A phenylalanine on a β-strand sits amid the binding site of this target, an acyltransferase from Enterobacterales. The site also takes in strand isoleucines and lysines, along with loops rich in small and aliphatic residues. The binder is a nanobody. Nothing here is measured by experiment: structures and binding effects alike are computed.

Target sequence: MIVVLMTLLFYQENTLKNNIHIAAFCNLSAGECSILFEDFSGLAYGCHVFTGSDDYSGRTMTNPTIPLKYKNLKEKNIIIGKHAIIGTNSIIMPGVTIAEGTAVGVLSMVTKSTKPWGIYFGNPAKRIKERKKIY

Starting nanobody: EVQLVESGGGLVQPGGSLRLSCAASGYSLSYLFMGWYRQAPGKGREFVAAITDDGGTNYADSVKGRFTISRDNSKNTVYLQMNSLRAEDTAVYYCAAGSLYDFSKLYWGQGTQVTVSS

Numbering runs sequentially along each chain, with no antibody scheme. Initially, binder Phe33 and Ala50 rest against target Phe121, CDR2 reaches target Lys126, Ile128 and Lys129, and CDR3 lies across the target's loops. Each round makes replacements in the parent sequence, the best design so far, and is judged against it.

Round 1. What does Tyr59→Arg + Ser104→Val do?

Result: The pair comes out far behind in the prediction. Binder Ser104, in CDR3, touches target Tyr45 and has a backbone hydrogen bond with target Thr88, while Tyr59 in CDR2 has no lasting contact. The variant cannot be placed reliably. Branched valine may distort CDR3, but the arginine could also be responsible.

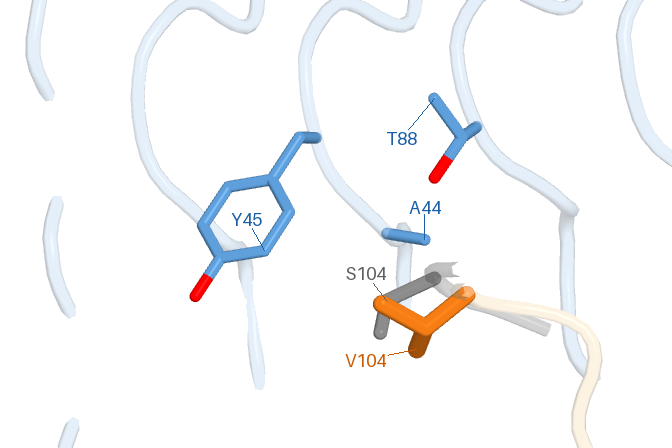
Ser104→Val near target Ala44, Tyr45 and Thr88, with the old side chain gray, the new one orange and target residues blue. Only one of the repeated predictions is pictured each time, with dashes for its possible hydrogen bonds; the description keeps to bonds found in a majority of the models.

Round 2. How does Asn58→Tyr + Phe103→Tyr fare?

Result: It is predicted to bind much more weakly. In the parent sequence, binder Phe103 nestles against target Ile85, Gly87, Ala103, Val104 and Gly105, and binder Asn58 hydrogen-bonds to the backbone of target Phe121 and Pro124. No dependable pose emerges for the variant. A hydroxyl may suit that nonpolar patch poorly, and a bulky ring probably cannot reproduce the asparagine's bonds.

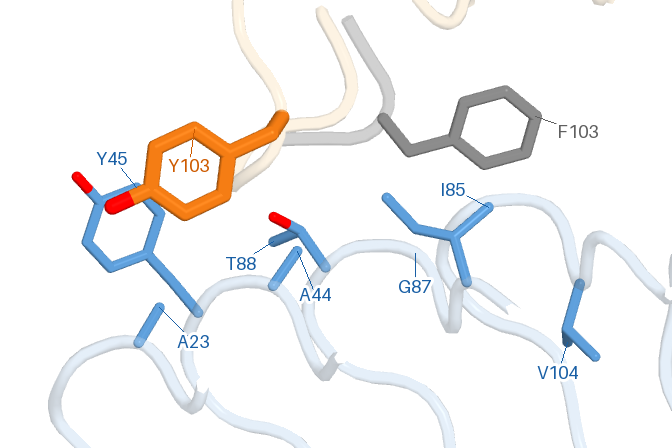
Phe103→Tyr, overlaid on the earlier design's pose, near target Tyr45, Ile85, Gly87 and Val104.

Round 3. What about Asn58→Tyr + Phe103→Trp?

Result: The modelled interface deteriorates sharply, and the binder's position is uncertain. Tryptophan may be too large for the space beside target Ile85 and Gly87. However, this round and the previous one share binder Tyr58, which alone could account for both outcomes.

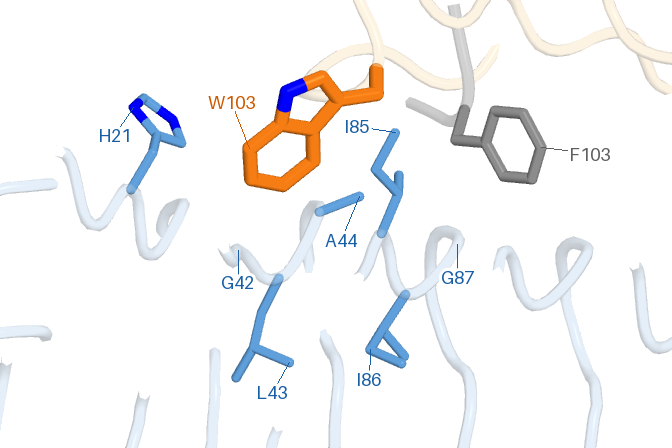
Phe103→Trp near target Leu43, Ala44, Ile85, Ile86 and Gly87.

Round 4. What follows from Thr52→Val in CDR2?

Result: This replacement is predicted to stabilize the complex and enters the parent sequence. Like threonine, valine lies against target Ile128 and Lys129, while packing against that lysine passes from binder Asp54 to Asp53. Exchanging a hydroxyl for a methyl preserves the shape and probably better matches the isoleucine and the lysine's hydrocarbon stem.

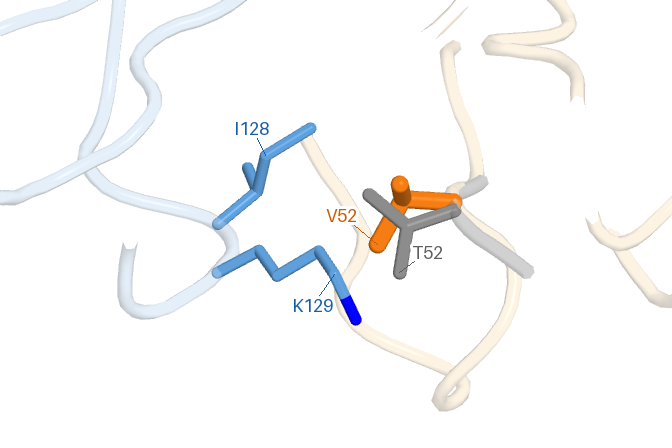
Thr52→Val beside target Ile128 and Lys129.

Round 5. How does the complex respond to Ala96→Ile + Gly98→Val?

Result: The pair is predicted to destabilize it severely. The original small residues, at the start of CDR3, only graze target Leu107 and Val106, respectively. With both enlarged, no convincing binding arrangement is found. The branched side chains may crowd the target or reshape CDR3.

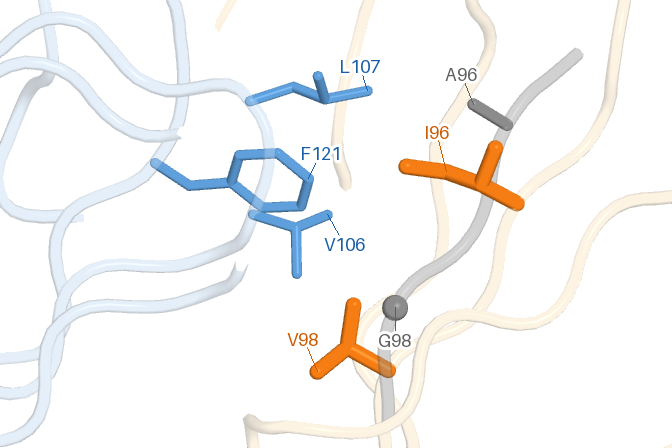
Ala96→Ile + Gly98→Val near target Val106, Leu107 and Phe121.

Round 6. What is the effect of Phe33→Leu in CDR1?

Result: The modelled interface improves, and Leu33 is carried forward. The binder's phenylalanine touches target Gly105 and Phe121, whereas leucine keeps only Phe121. Binder Asp53 also stops packing against target Lys129. These losses do not explain the gain, though leucine may simply fit with less strain.

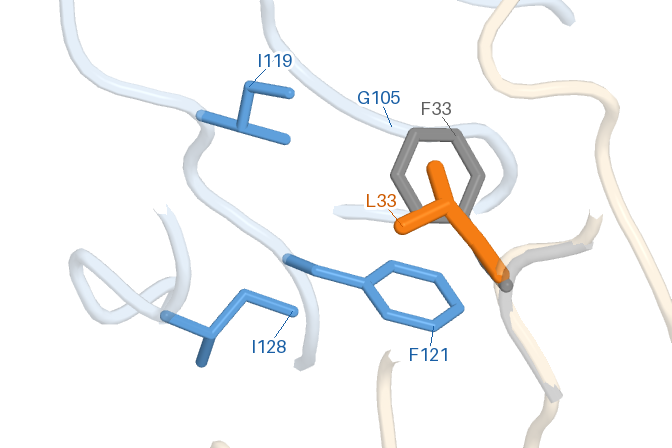
Phe33→Leu among target Gly105, Ile119, Phe121 and Ile128.

Round 7. Where does Thr57→Glu + Ser99→Asp leave the design?

Result: It comes out ahead in the prediction, and both replacements join the parent sequence. Binder Thr57 brushes target Lys126 and Ile128, glutamate brushes only Ile128, and binder position 99 has no persistent contact before or after.

The main changes lie elsewhere in CDR2. Binder Asp53 and Asp54 lose their salt bridges to target Lys129, Asp53 gains a backbone hydrogen bond with that lysine, and binder Gly56 pairs backbone to backbone with target Ile128. The loop may settle better along the target strand, but neither replacement can be credited alone.

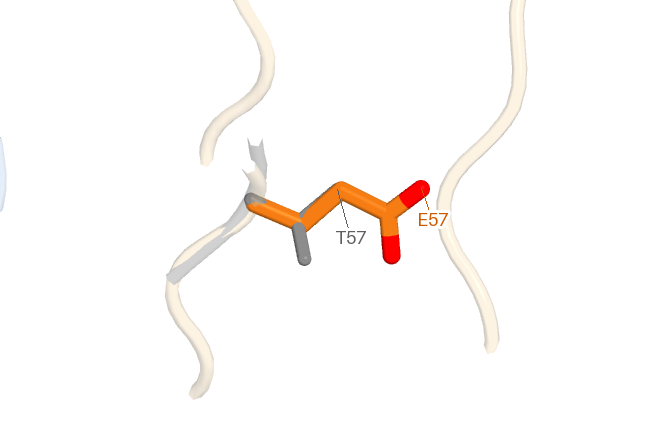
Thr57→Glu, with no target residue near enough to be drawn.

Round 8. What happens with Asp53→Glu + Asn58→Ser?

Result: The variant is predicted to bind more weakly. Binder Glu53 retains the backbone hydrogen bond with target Lys129. Ser58, however, only skims target Phe121 and Lys126, and the bonds to the backbone of target Phe121 and Pro124 disappear. Serine's shorter reach is the likelier cause, although it is not tested separately.

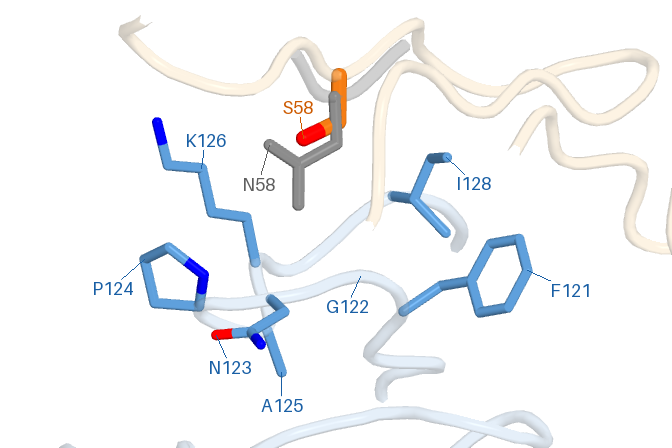
Asn58→Ser beside the target stretch from Phe121 to Lys126.

Round 9. How does Gly35→Val compare with the parent sequence?

Result: In the prediction it falls far behind. Binder Gly35 hardly reaches target Phe121, whereas valine presses against it, as binder Phe47 now does too. Binder Asp53 trades its backbone bond with target Lys129 for a salt bridge, binder Gly56 loses its bond to target Ile128, and binder Leu106 leaves target Thr88. The added bulk seems to shift the whole binder.

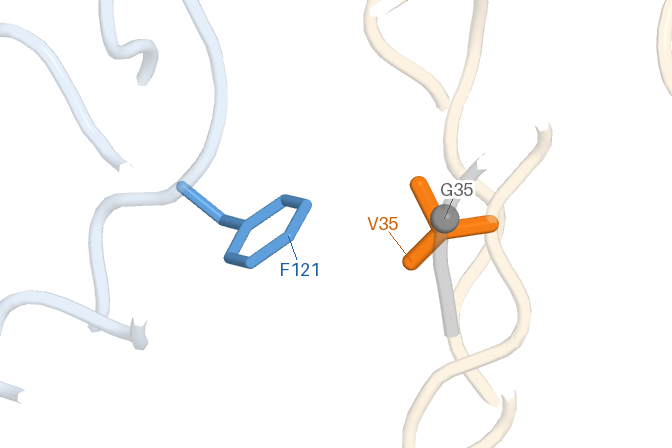
Gly35→Val next to target Phe121.

Round 10. What does Leu106→Phe in CDR3 bring?

Result: The modelled interface deteriorates. Phenylalanine keeps leucine's contacts with target Thr88, Val106 and Leu107 and adds Asn89, while binder Tyr37 gains a hydrogen bond to the backbone of target Leu107. The contacts offer no clear reason for the decline; perhaps a flat ring fits this aliphatic surface less well.

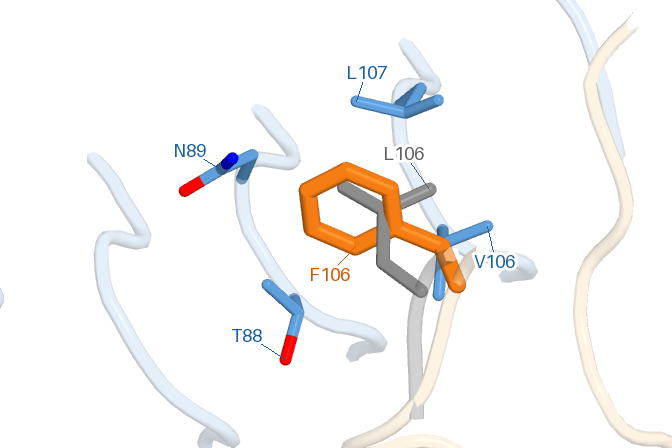
Leu106→Phe near target Thr88, Asn89, Val106 and Leu107.

Round 11. How does Ala50→Ile in CDR2 turn out?

Result: Much weaker binding is predicted. Both side chains touch target Phe121, but with isoleucine the backbone bonds of binder Asp53 and Gly56 vanish, and binder Val52 leaves target Lys129. Binder Asp53 regains its salt bridge and binder Leu100 reaches target Ile119 and Lys129, without compensating. As in round 9, bulk facing target Phe121 appears to lever CDR2 out of position.

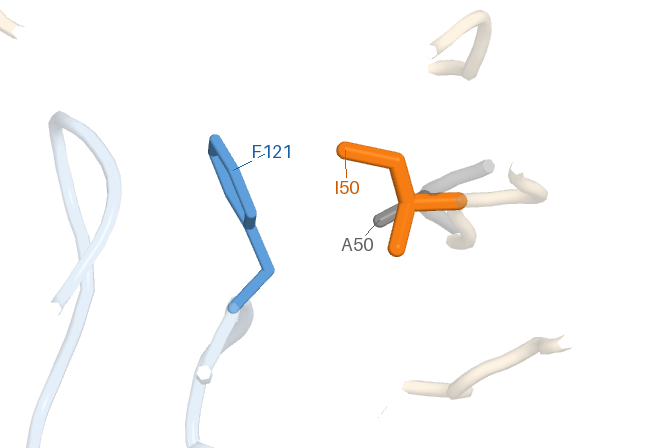
Ala50→Ile next to target Phe121.

Round 12. What comes of Phe103→Ile + Leu106→Tyr?

Result: Together they are predicted to destabilize the complex greatly. Binder Ile103 still touches target Ile85 and Gly87 and keeps the backbone pairing with Thr88, but loses target Ala103, Val104 and Gly105. Binder Tyr106 hydrogen-bonds to target Asn89 while giving up Leu107. Lost nonpolar packing at either position may outweigh the gains, which include binder Leu33 reaching target Ile119 and the hydrogen bond from binder Tyr37.

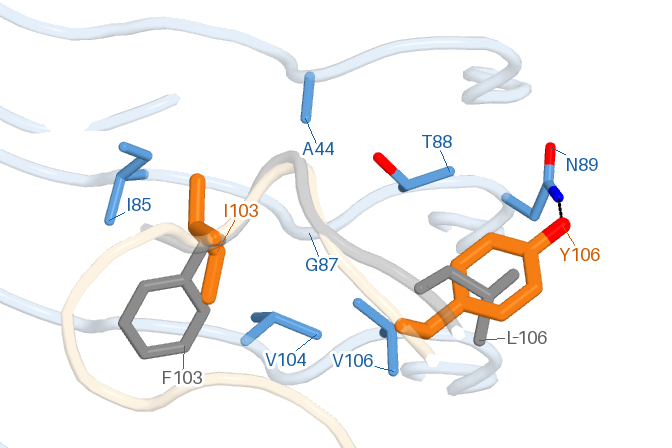
Phe103→Ile + Leu106→Tyr near target Ile85, Gly87, Thr88, Asn89, Val104 and Val106.

Round 13. How does Leu106→Asp affect the design?

Result: It comes out far behind in the prediction. Aspartate hydrogen-bonds to target Asn89 and still touches target Val106 and Leu107, but loses Thr88. Binder Leu33 and Tyr37 make the same gains as in round 12. Stripping water from a charged group beside nonpolar side chains probably costs more than these contacts return.

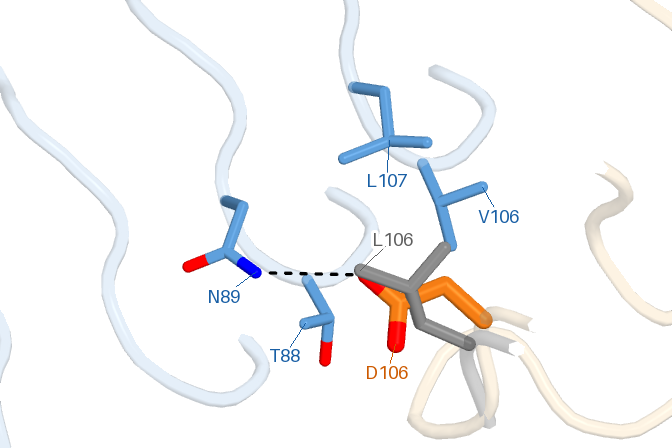
Leu106→Asp near target Thr88, Asn89, Val106 and Leu107.

Round 14. What is the outcome of Phe103→Asp?

Result: The modelled interface deteriorates drastically, leaving no trustworthy pose. This single replacement shows that the residue at binder position 103 matters in itself. A short, charged side chain presumably cannot stand in for a ring spanning the target from Ile85 and Gly87 across to Ala103, Val104 and Gly105.

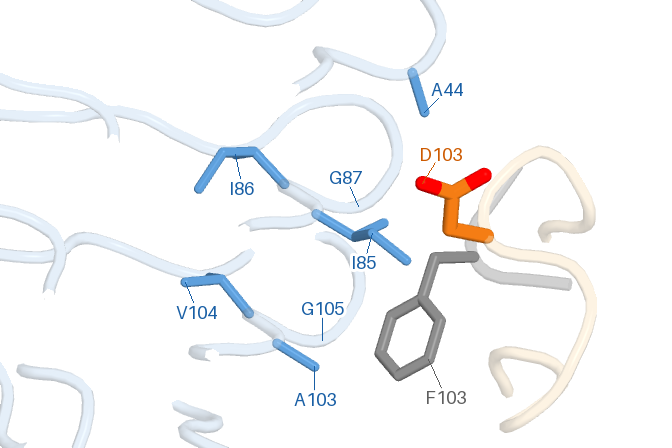
Phe103→Asp among target Ile85, Gly87, Ala103, Val104 and Gly105.

Round 15. How does Val52→Ile + Phe103→Ile perform?

Result: This pair is predicted to bind far more weakly. Binder Ile52 still contacts target Ile128 and Lys129, but the backbone bonds of binder Asp53 and Gly56 are lost. Binder Ile103 adds target Ile86 yet again misses target Ala103, Val104 and Gly105. Crowding in CDR2 and poorer coverage by CDR3 may both contribute.

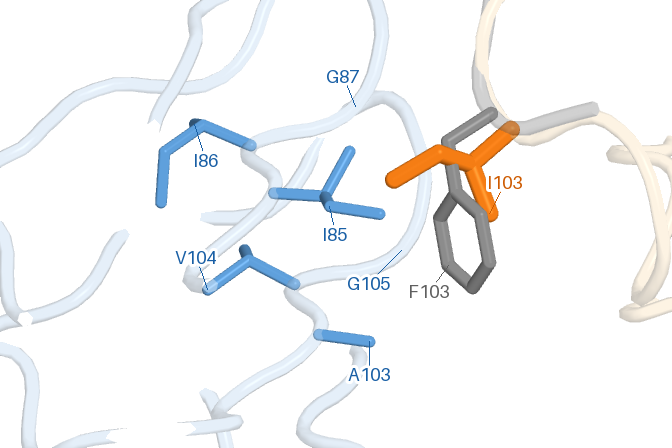
Phe103→Ile among target Ile85, Ile86, Gly87, Ala103, Val104 and Gly105.

The best design overall is the one from round 7, carrying Phe33→Leu + Thr52→Val + Thr57→Glu + Ser99→Asp. It comes out far ahead of the starting nanobody in the prediction, and its interface is modelled with confidence.

Final sequence: EVQLVESGGGLVQPGGSLRLSCAASGYSLSYLLMGWYRQAPGKGREFVAAIVDDGGENYADSVKGRFTISRDNSKNTVYLQMNSLRAEDTAVYYCAAGDLYDFSKLYWGQGTQVTVSS

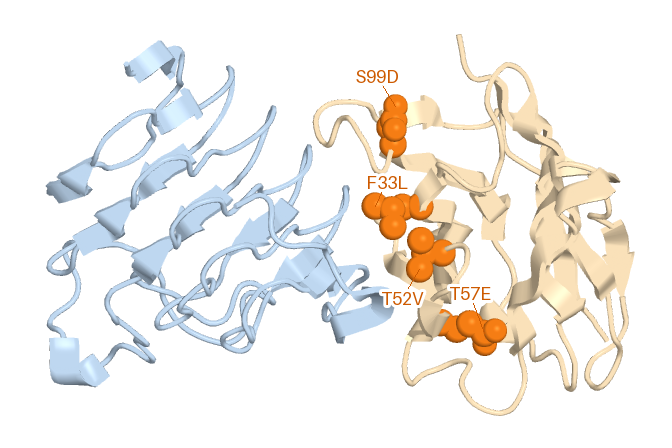
The whole final complex, with the target pale blue, the binder pale orange and side chains that differ from the start as orange spheres.

Against the target's loops, the predictions favor phenylalanine at binder position 103, covering the patch around target Gly87 and Gly105, and leucine at binder position 106, against target Thr88, Val106 and Leu107. Binder Tyr37, Phe47, Ser104 and Trp108 add supporting contacts. Around target Phe121, they favor a binder with leucine at 33, tiny residues at 35 and 50, and asparagine at 58 to bond with the target backbone. Beside target Ile128 and Lys129, they favor compact, nonpolar valine at binder position 52 and a CDR2 held by backbone hydrogen bonds, an arrangement that appears with the binder's Glu57 and Asp99 pair.

The predictions argue against bulk at binder positions 35 and 50, aspartate at 103 or 106, an aromatic ring at 106, and enlarging 96 and 98 together. On this surface, an added contact is often worth less than the fit it disturbs.